# Fitting a minibinder to a protein annotated as NMDAR2C

The surface this binder covers has two parts: a helical face that mixes hydrophobic and charged side chains, and a set of neighboring loops with exposed backbone. It belongs to a bacterial protein annotated as an N-methyl-D-aspartate receptor NMDAR2C subunit. Every structure and binding change described here is computed, not measured.

Target sequence: MTVARVSLEAWSALWRRLGARSDPAPAHGEIHRAYSEPHRHYHTLEHIAHALGRFDGIRSRVDAADAAELALWLHDFVYDPRAKDNEARSAAYARRLLAEGGVVPAVGERVTDLIMATCHVSPPDAPDARYVVDADLSILGAPAAEFDRYERQVRQEYAFVSGLDWRAGRARILRVFLDRPRIFLTPEFAALEGPARANLERSIEALQRAP

Starting minibinder, 94 residues: MSERLSELFSKYGLDFLGNPESFLIMSAGFERAIRERLEEVKDDEEERRDLERLLEIFENPSQKELFEFIENSPDPEKLVRLLKEAYRRGFEED

Predicted structure:
């Protein structure tokens, strides 16, 4: 994680590229407070910086790159494992910020669609959404130690679930990704496919073998 | 998910069932709790049929099938109450 990638400077630069005319500092403060909430272990600024760092390498392929970058910044702004509408509420926050900044509604609509694609219910069809989702899921293809740390962090966010139920339920969600013909939808993320499948298979096996 | 079902989930503190990730994570606990409840049901054939359908849904977890089953029920709130009892058994009680 690089603190510079989620700095006020980085946020302010994006805000200007979007054509926003409001002061970027208050929203940056709100964003940092949200991603610092005590219940968050994976869904923190570290996750955002990681996804943005992966996106930076492929932004030239993205049609609405600044909208996609904003979507990645904000896609987990609201995060509560017990809530039904985290992504919709995150998108609503994004639309409010853009409106306050004087940015035309079409950008807000695009950012909303991109944030909603990060629900991961089904693979997105829209080209820009495929890049956003691949960047968001890129942790799956990380080196094994980093993936295992990600698994421990998510376990902490679900601390209210017993160990037995966690192992069964987590294996189910990892299986959803493994059962896809492809986890990563864009050529630029294709190299992560093998590492991701190895991580998922190893983790599912470990979850099913315990206690 | 309909506005009616969303309101029922909120009423019973079950909003997480509308969260795709939390639904899957917690599905095994619901499955176990429903299976245990089925062993206790004696002469209420309607409740048995409802619990059997819910068990099938949580064994191969599908939010779509859960929402459709509840929304198409003549008594959606009864099904949500069964889910609340399963939640208490699986996540709040020993």
């Amino acid at each position: 994680m690089t603190v510079a990638r989620v700095s006020l400077e980085a946020w302010s630069a994006l805000w200007r590229r979007l054509g926003a005319r409001s002061d970027p500092a208050p929203a940056h403060g709100e964003i940092h407070r949200a991603y610092s909430e005590p219940h968050r272990h994976y869904h923190t600024l570290e996750h955002i910086a990681h996804a943005l760092g992966r996106f930076d390498g492929i932004r030239s392929r993205v049609d609405a790159a600044d909208a996609a970058e904003l979507a990645l910044w904000l896609h987990d702004f609201v995060y509560d494992p017990r809530a039904k509408d985290n992504e919709a509420r995150s998108a609503a926050y994004a639309r409010r910020l853009l409106a306050e900044g004087g940015v035309v509604p079409a950008v807000g609509e695009r950012v909303t669609d991109l944030i909603m694609a990060t629900c991961h219910v089904s693979p997105p069809d829209a080209p820009d959404a495929r890049y956003v989702v691949d960047a968001d899921l890129s942790i799956l293809g990380a080196p094994a130690a980093e993936f295992d740390r990600y698994e421990r962090q998510v376990r902490q966010e679900y601390a209210f679930v017993s160990g037995l139920d966690w192992r069964a339920g987590r294996a189910r969600i990892l299986r959803v990704f493994l059962d896809r013909p492809r986890i990563f939808l864009t050529p630029e993320f294709a190299a992560l496919e093998g590492p991701a499948r190895a991580n998922l298979e190893r983790s599912i096996e470990a979850l099913q073998r315990a206690p | 998910m309909s506005e009616r079902l969303s309101e029922l989930f909120s009423k019973y503190g079950l909003d997480f069932l509308g969260n795709p990730e939390s639904f899957l994570i917690m599905s095994a606990g619901f499955e176990r709790a429903i299976r245990e409840r089925l062993e206790e049901v004696k002469d209420d054939e309607e409740e048995r049929r409802d619990l059997e359908r819910l068990l099938e849904i949580f064994e191969n977890p599908s939010q779509k099938e859960l929402f459709e089953f509840i929304e198409n029920s003549p008594d959606p709130e009864k099904l949500v109450r069964l889910l609340k009892e399963a939640y208490r058994r699986g996540f709040e009680e020993d």

The binder's helix 3 lies against the target's helical face, which includes Tyr158, Trp166, Arg172 and Ile173. Earlier segments of the binder meet the target loop that runs through Pro81, Arg82, Ala83 and Lys84. Each variant is built on, and compared with, the best design so far, called the working design.

## 1. P20S/L24E

In silico, P20S/L24E should lower affinity for the target. Both positions are in the binder's helix 3. Pro20 packs against target Val121, which the serine only grazes. Glu24 still rests on target Ile173, but puts a carboxylate where leucine offers a hydrocarbon. Either change could weaken hydrophobic packing, and neither is kept.

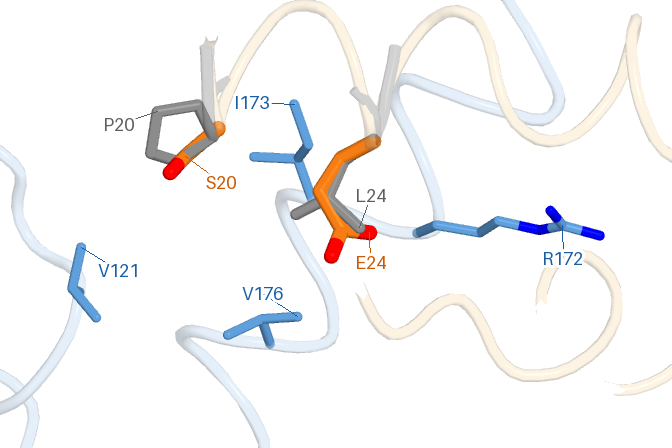
P20S and L24E beside target Val121, Arg172, Ile173 and Val176, with old side chains in gray, new ones in orange and target residues in blue. Only one of the repeated predictions is pictured each time, with dashes for its possible hydrogen bonds; the text goes by what most predictions agree on, which may be fewer bonds.

## 2. L24I/L79I

Relative to the working design, L24I/L79I is predicted to give a better binder. Leu24 packs on target Ile173, whereas Ile24 lies against both Ile173 and Arg172, so the branched shape may suit this spot. Binder position 79, in helix 6, has no lasting target contact with either residue. That makes Ile24 the likelier cause, though an indirect effect of Ile79 is possible. Both enter the working design.

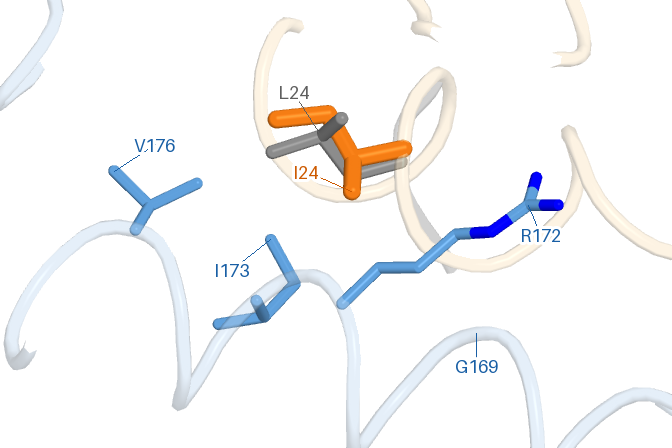
L24I with target Gly169, Arg172, Ile173 and Val176.

## 3. R32N/P61D

With R32N/P61D, the binder is expected to underperform the working design. Asn32, in helix 3, gives up the arginine's salt bridge to target Asp165. In a binder loop, Asp61 trades proline's packing on target Arg172 for a salt bridge to it.

The binder's Ser27 and Phe58 also lose their hydrogen bonds to Arg172, and its Ala28 leaves target Ala168. The new charge pair and wider packing by binder Ile25 apparently fail to compensate, and the pair is dropped.

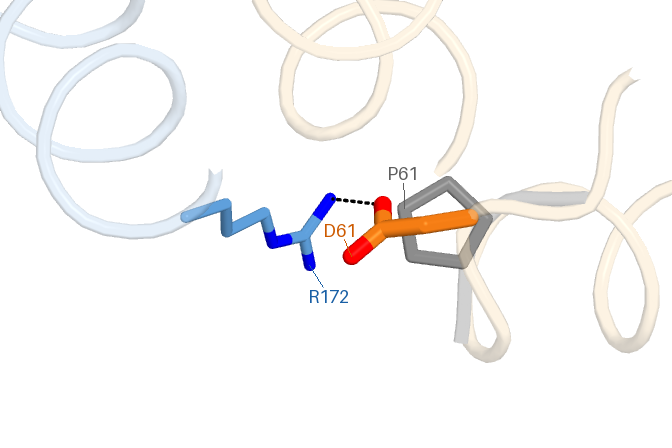
P61D with target Arg172.

## 4. E21D

In the E21D variant, predicted recognition of the target is about equal to that of the working design. Glu21, in helix 3, forms a salt bridge with target Arg170 and packs on Ile173. The shorter aspartate loses the bridge and only brushes target Tyr158 and Ile173, suggesting that the bridge adds little. Glu21 stays.

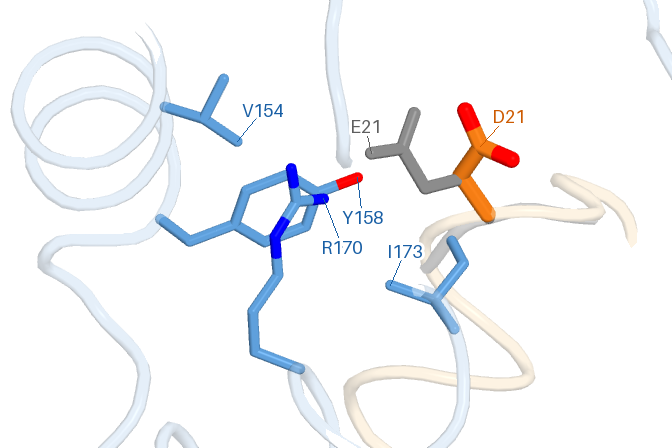
E21D with target Val154, Tyr158, Arg170 and Ile173.

## 5. E59L

Here the binder carries E59L, which roughly matches the working design in modelled binding. Position 59, in helix 4, only skims target Arg172 as either glutamate or leucine. Opposite charges can attract, but this pair seems too loosely engaged to matter. The leucine is not adopted.

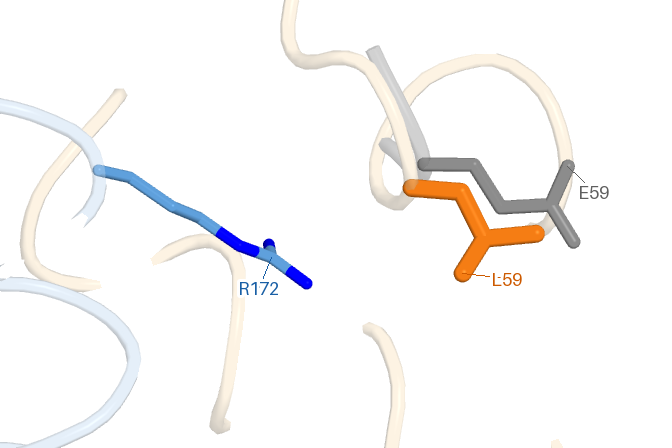
E59L with target Arg172.

## 6. S10F/E59Q

In silico, S10F/E59Q should leave affinity about the same. Ser10, in the binder's helix 1, hydrogen bonds to target Lys84, while phenylalanine has no hydroxyl and finds no stable contact. Gln59 stays at the fringe of target Arg172. The hydrogen bond looks dispensable, perhaps because binder Ser6 and Asp15 also engage the lysine. The working design is unchanged.

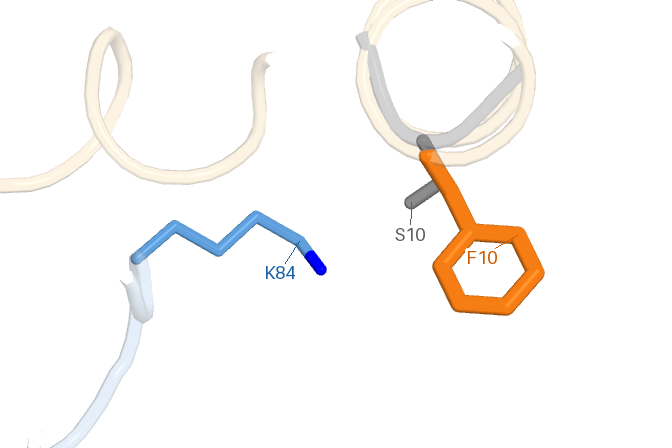
S10F with target Lys84.

## 7. S27H

Relative to the working design, S27H gives a roughly equivalent binder in the prediction. Histidine at this helix 3 position keeps the serine's hydrogen bond to target Arg172 and adds packing against it, while binder Ile25 gains contact with target Val161 and Arg170.

However, Arg172 loses its salt bridge to binder Glu31 and its hydrogen bond to the Phe58 backbone, and binder Ala28 comes off target Ala168. Gains and losses may cancel, and Ser27 remains.

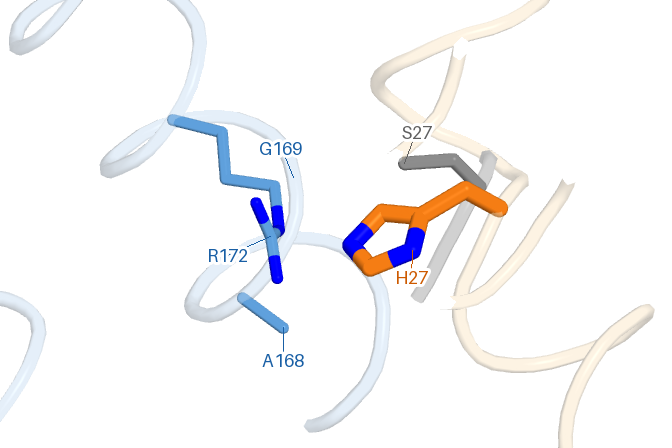
S27H with target Ala168, Gly169 and Arg172.

## 8. G29H

With G29H, the binder is predicted to perform much like the working design. Gly29, in helix 3, hardly reaches target Asp165, whereas histidine packs against it and forms a hydrogen bond. Binder Met26 meanwhile shifts from target Phe160 to Val161. An added polar contact may do little more than replace bonds to water, and the glycine is retained.

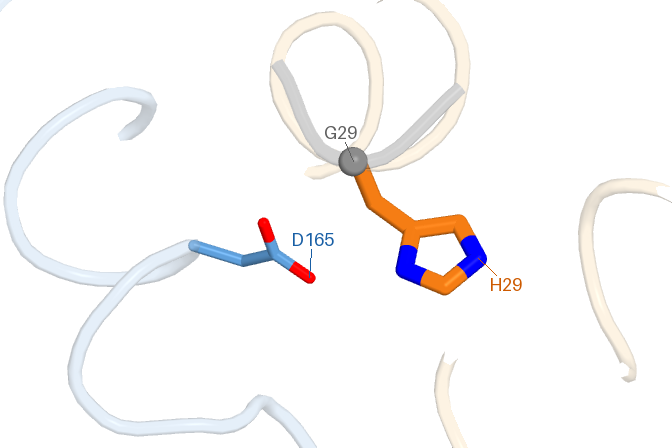
G29H with target Asp165.

## 9. F91Y

In the F91Y variant, computed recognition of the target is on a par with the working design. Phe91, in helix 6, makes glancing contact with target Asp165, and tyrosine packs on Val161 instead. Its hydroxyl finds no hydrogen bond partner on the target, which may explain the lack of benefit. Phe91 is kept.

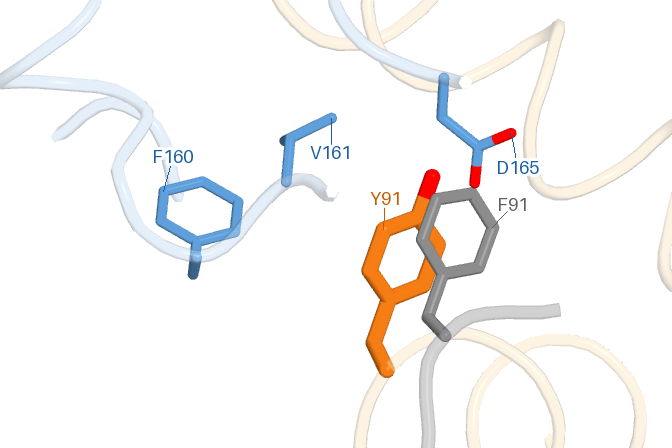
F91Y with target Phe160, Val161 and Asp165.

## 10. E21F/S27Y

This binder carries E21F/S27Y and falls behind the working design in predicted binding. Phe21 loses the salt bridge to target Arg170 and packs on His120 and Ile173. Tyr27 keeps a hydrogen bond to target Arg172 while spreading over that residue, Ala168 and Gly169.

Binder Ile25 gains packing, but Pro20 leaves target Val121, Ala28 leaves Ala168, and Glu31 loses its bridge to Arg172. The bulky rings may keep helix 3 from seating well, although their effects cannot be separated. Both are discarded.

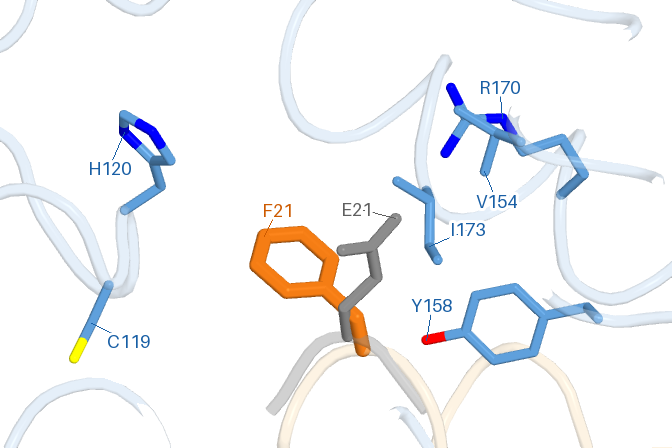
E21F with target Cys119, His120, Val154, Tyr158, Arg170 and Ile173.

## 11. N19L/I25V

In silico, N19L/I25V should have little effect on affinity. In helix 3, Val25 preserves the isoleucine's packing on target Tyr158, Trp166 and Ile173. In the preceding loop, Leu19 exchanges a hydrogen bond to the target's Ala83 backbone for packing on Pro81.

Binder Asp15 loses its salt bridge to target Lys84, and Phe16 its backbone hydrogen bond to Arg82. This loop seems to tolerate some rearrangement, but neither substitution is carried forward.

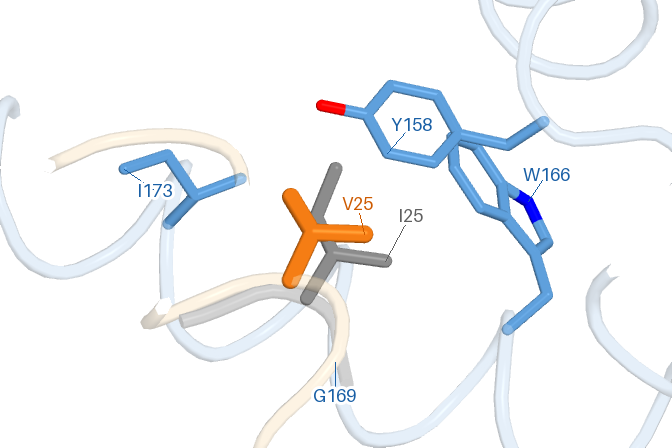
I25V with target Tyr158, Trp166, Gly169 and Ile173.

## 12. E59K

Relative to the working design, E59K is expected to give an equivalent binder. Like the glutamate, Lys59 has only marginal contact with target Arg172. Even reversing the charge makes no clear difference, which fits a position outside the working interface. Glu59 stays.

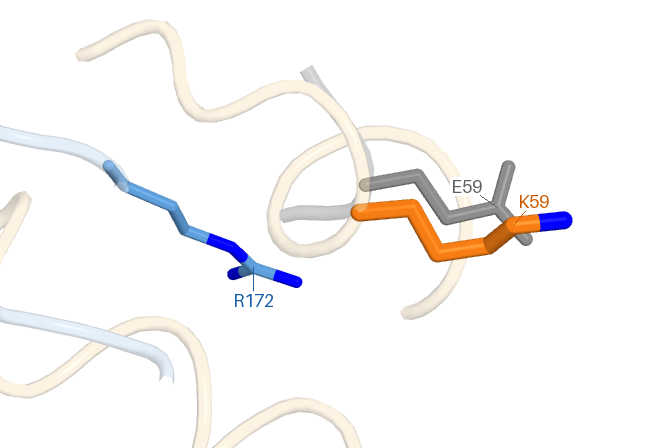
E59K with target Arg172.

## 13. E21G

With E21G, modelled binding is much like that of the working design. Glycine gives up both the salt bridge to target Arg170 and the packing on Ile173, leaving faint contact with Tyr158 and Ile173. As with aspartate, the glutamate's contacts appear expendable. Nothing is gained, so the working design stands.

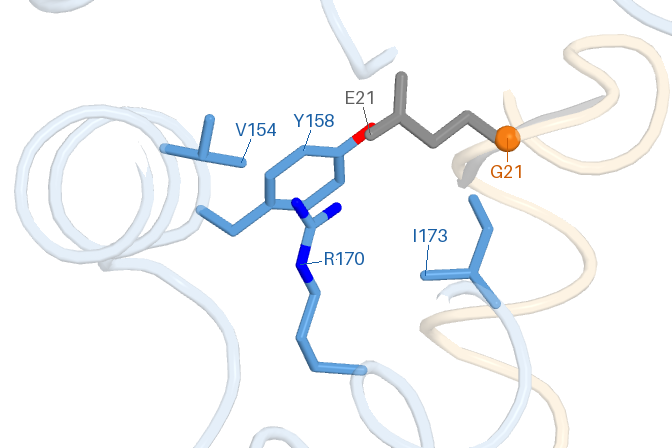
E21G with target Val154, Tyr158, Arg170 and Ile173.

## 14. F16A

In the F16A variant, predicted recognition of the target improves over the working design. Phenylalanine and alanine at this helix 2 position both pack on target Arg82 and form a backbone-to-backbone hydrogen bond with it. The contacts therefore do not explain the gain, though a smaller side chain might let the binder settle more easily against the loop. Ala16 joins the working design.

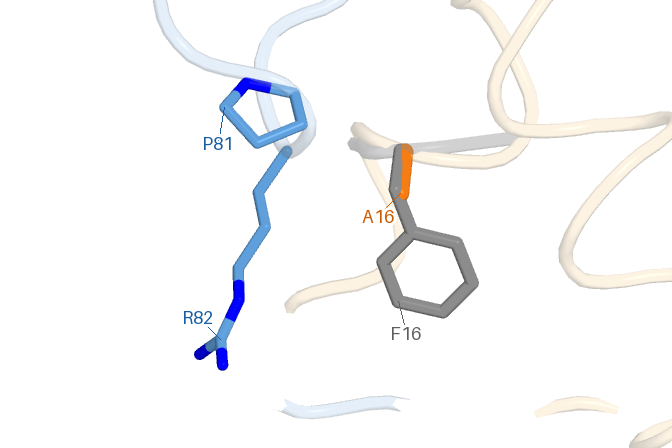
F16A with target Pro81 and Arg82.

## 15. D15W/I25S

Here the binder carries D15W/I25S, which falls far below the working design in predicted binding. Ser25 still touches target Tyr158 but loses the isoleucine's packing on Trp166 and Ile173. Trp15, in helix 2, packs on target Lys84 without the aspartate's salt bridge, and binder Ser10 loses its hydrogen bond to that lysine.

Each of those Lys84 bonds disappears in an earlier variant without clear cost. This points to the small, polar Ser25 leaving a hydrophobic patch poorly filled, although the bulky tryptophan may contribute. Neither is kept.

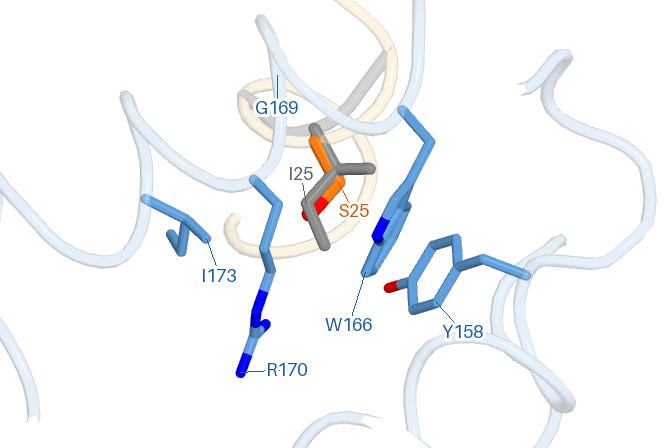
I25S with target Tyr158, Trp166, Gly169, Arg170 and Ile173.

## 16. E21T/F58Y

In silico, E21T/F58Y should leave affinity essentially unchanged. Thr21 keeps the packing on target Ile173 but not the bridge to Arg170. Position 58, in helix 4, hydrogen bonds to target Arg172 through its backbone, which tyrosine supplies just as phenylalanine does. The pair is not adopted.

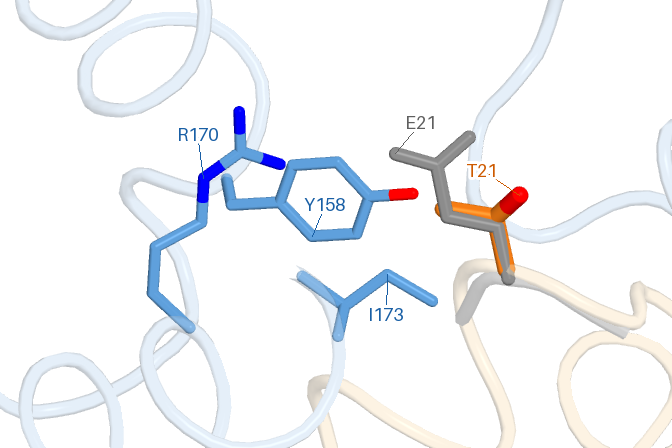
E21T with target Tyr158, Arg170 and Ile173.

## What this target wants from a binder

The best design overall carries F16A/L24I/L79I. It is predicted to bind far better than the starting design, and its interface is modelled with confidence.

Final sequence: MSERLSELFSKYGLDALGNPESFIIMSAGFERAIRERLEEVKDDEEERRDLERLLEIFENPSQKELFEFIENSPDPEKIVRLLKEAYRRGFEED

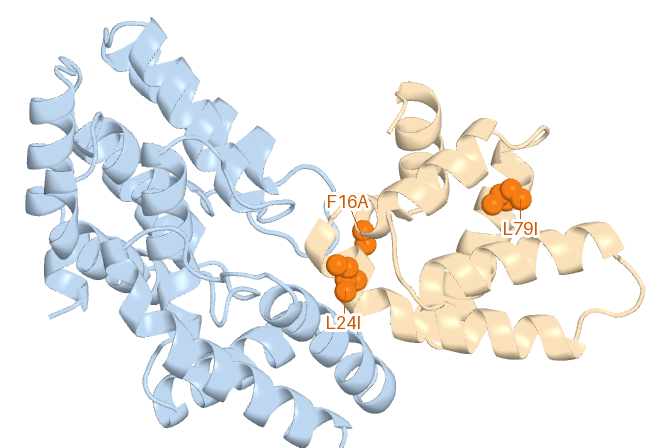
The final complex, with the target in pale blue, the binder in pale orange and side chains that differ from the start as orange spheres.

The predictions favor a hydrophobic center on the binder's helix 3. Position 25 appears to need a nonpolar side chain, isoleucine or valine, against target Tyr158, Trp166 and Ile173. Isoleucine at 24, introduced together with Ile79, covers target Arg172 and Ile173, while binder Pro20 and Met26 extend the packing to Val121 and Phe160. At the target's Arg82 loop, alanine is favored over phenylalanine at binder position 16, the only gain traced to a single substitution.

Around that center, the best design holds target Arg172 with Ser27, Glu31, Pro61 and the Phe58 backbone, and pairs binder Arg32 with target Asp165. Binder position 59 tolerates varied chemistry, and position 21 accepts small residues without its salt bridge. Extra contacts from positions 27, 29 or 91 bring no clear predicted benefit.

The changes to avoid all come from paired substitutions, so individual blame is uncertain. The predictions disfavor polar replacements at binder positions 20 and 24, large rings at both 21 and 27, and replacing Arg32 and Pro61 together. Above all, they disfavor serine at 25 combined with tryptophan at 15.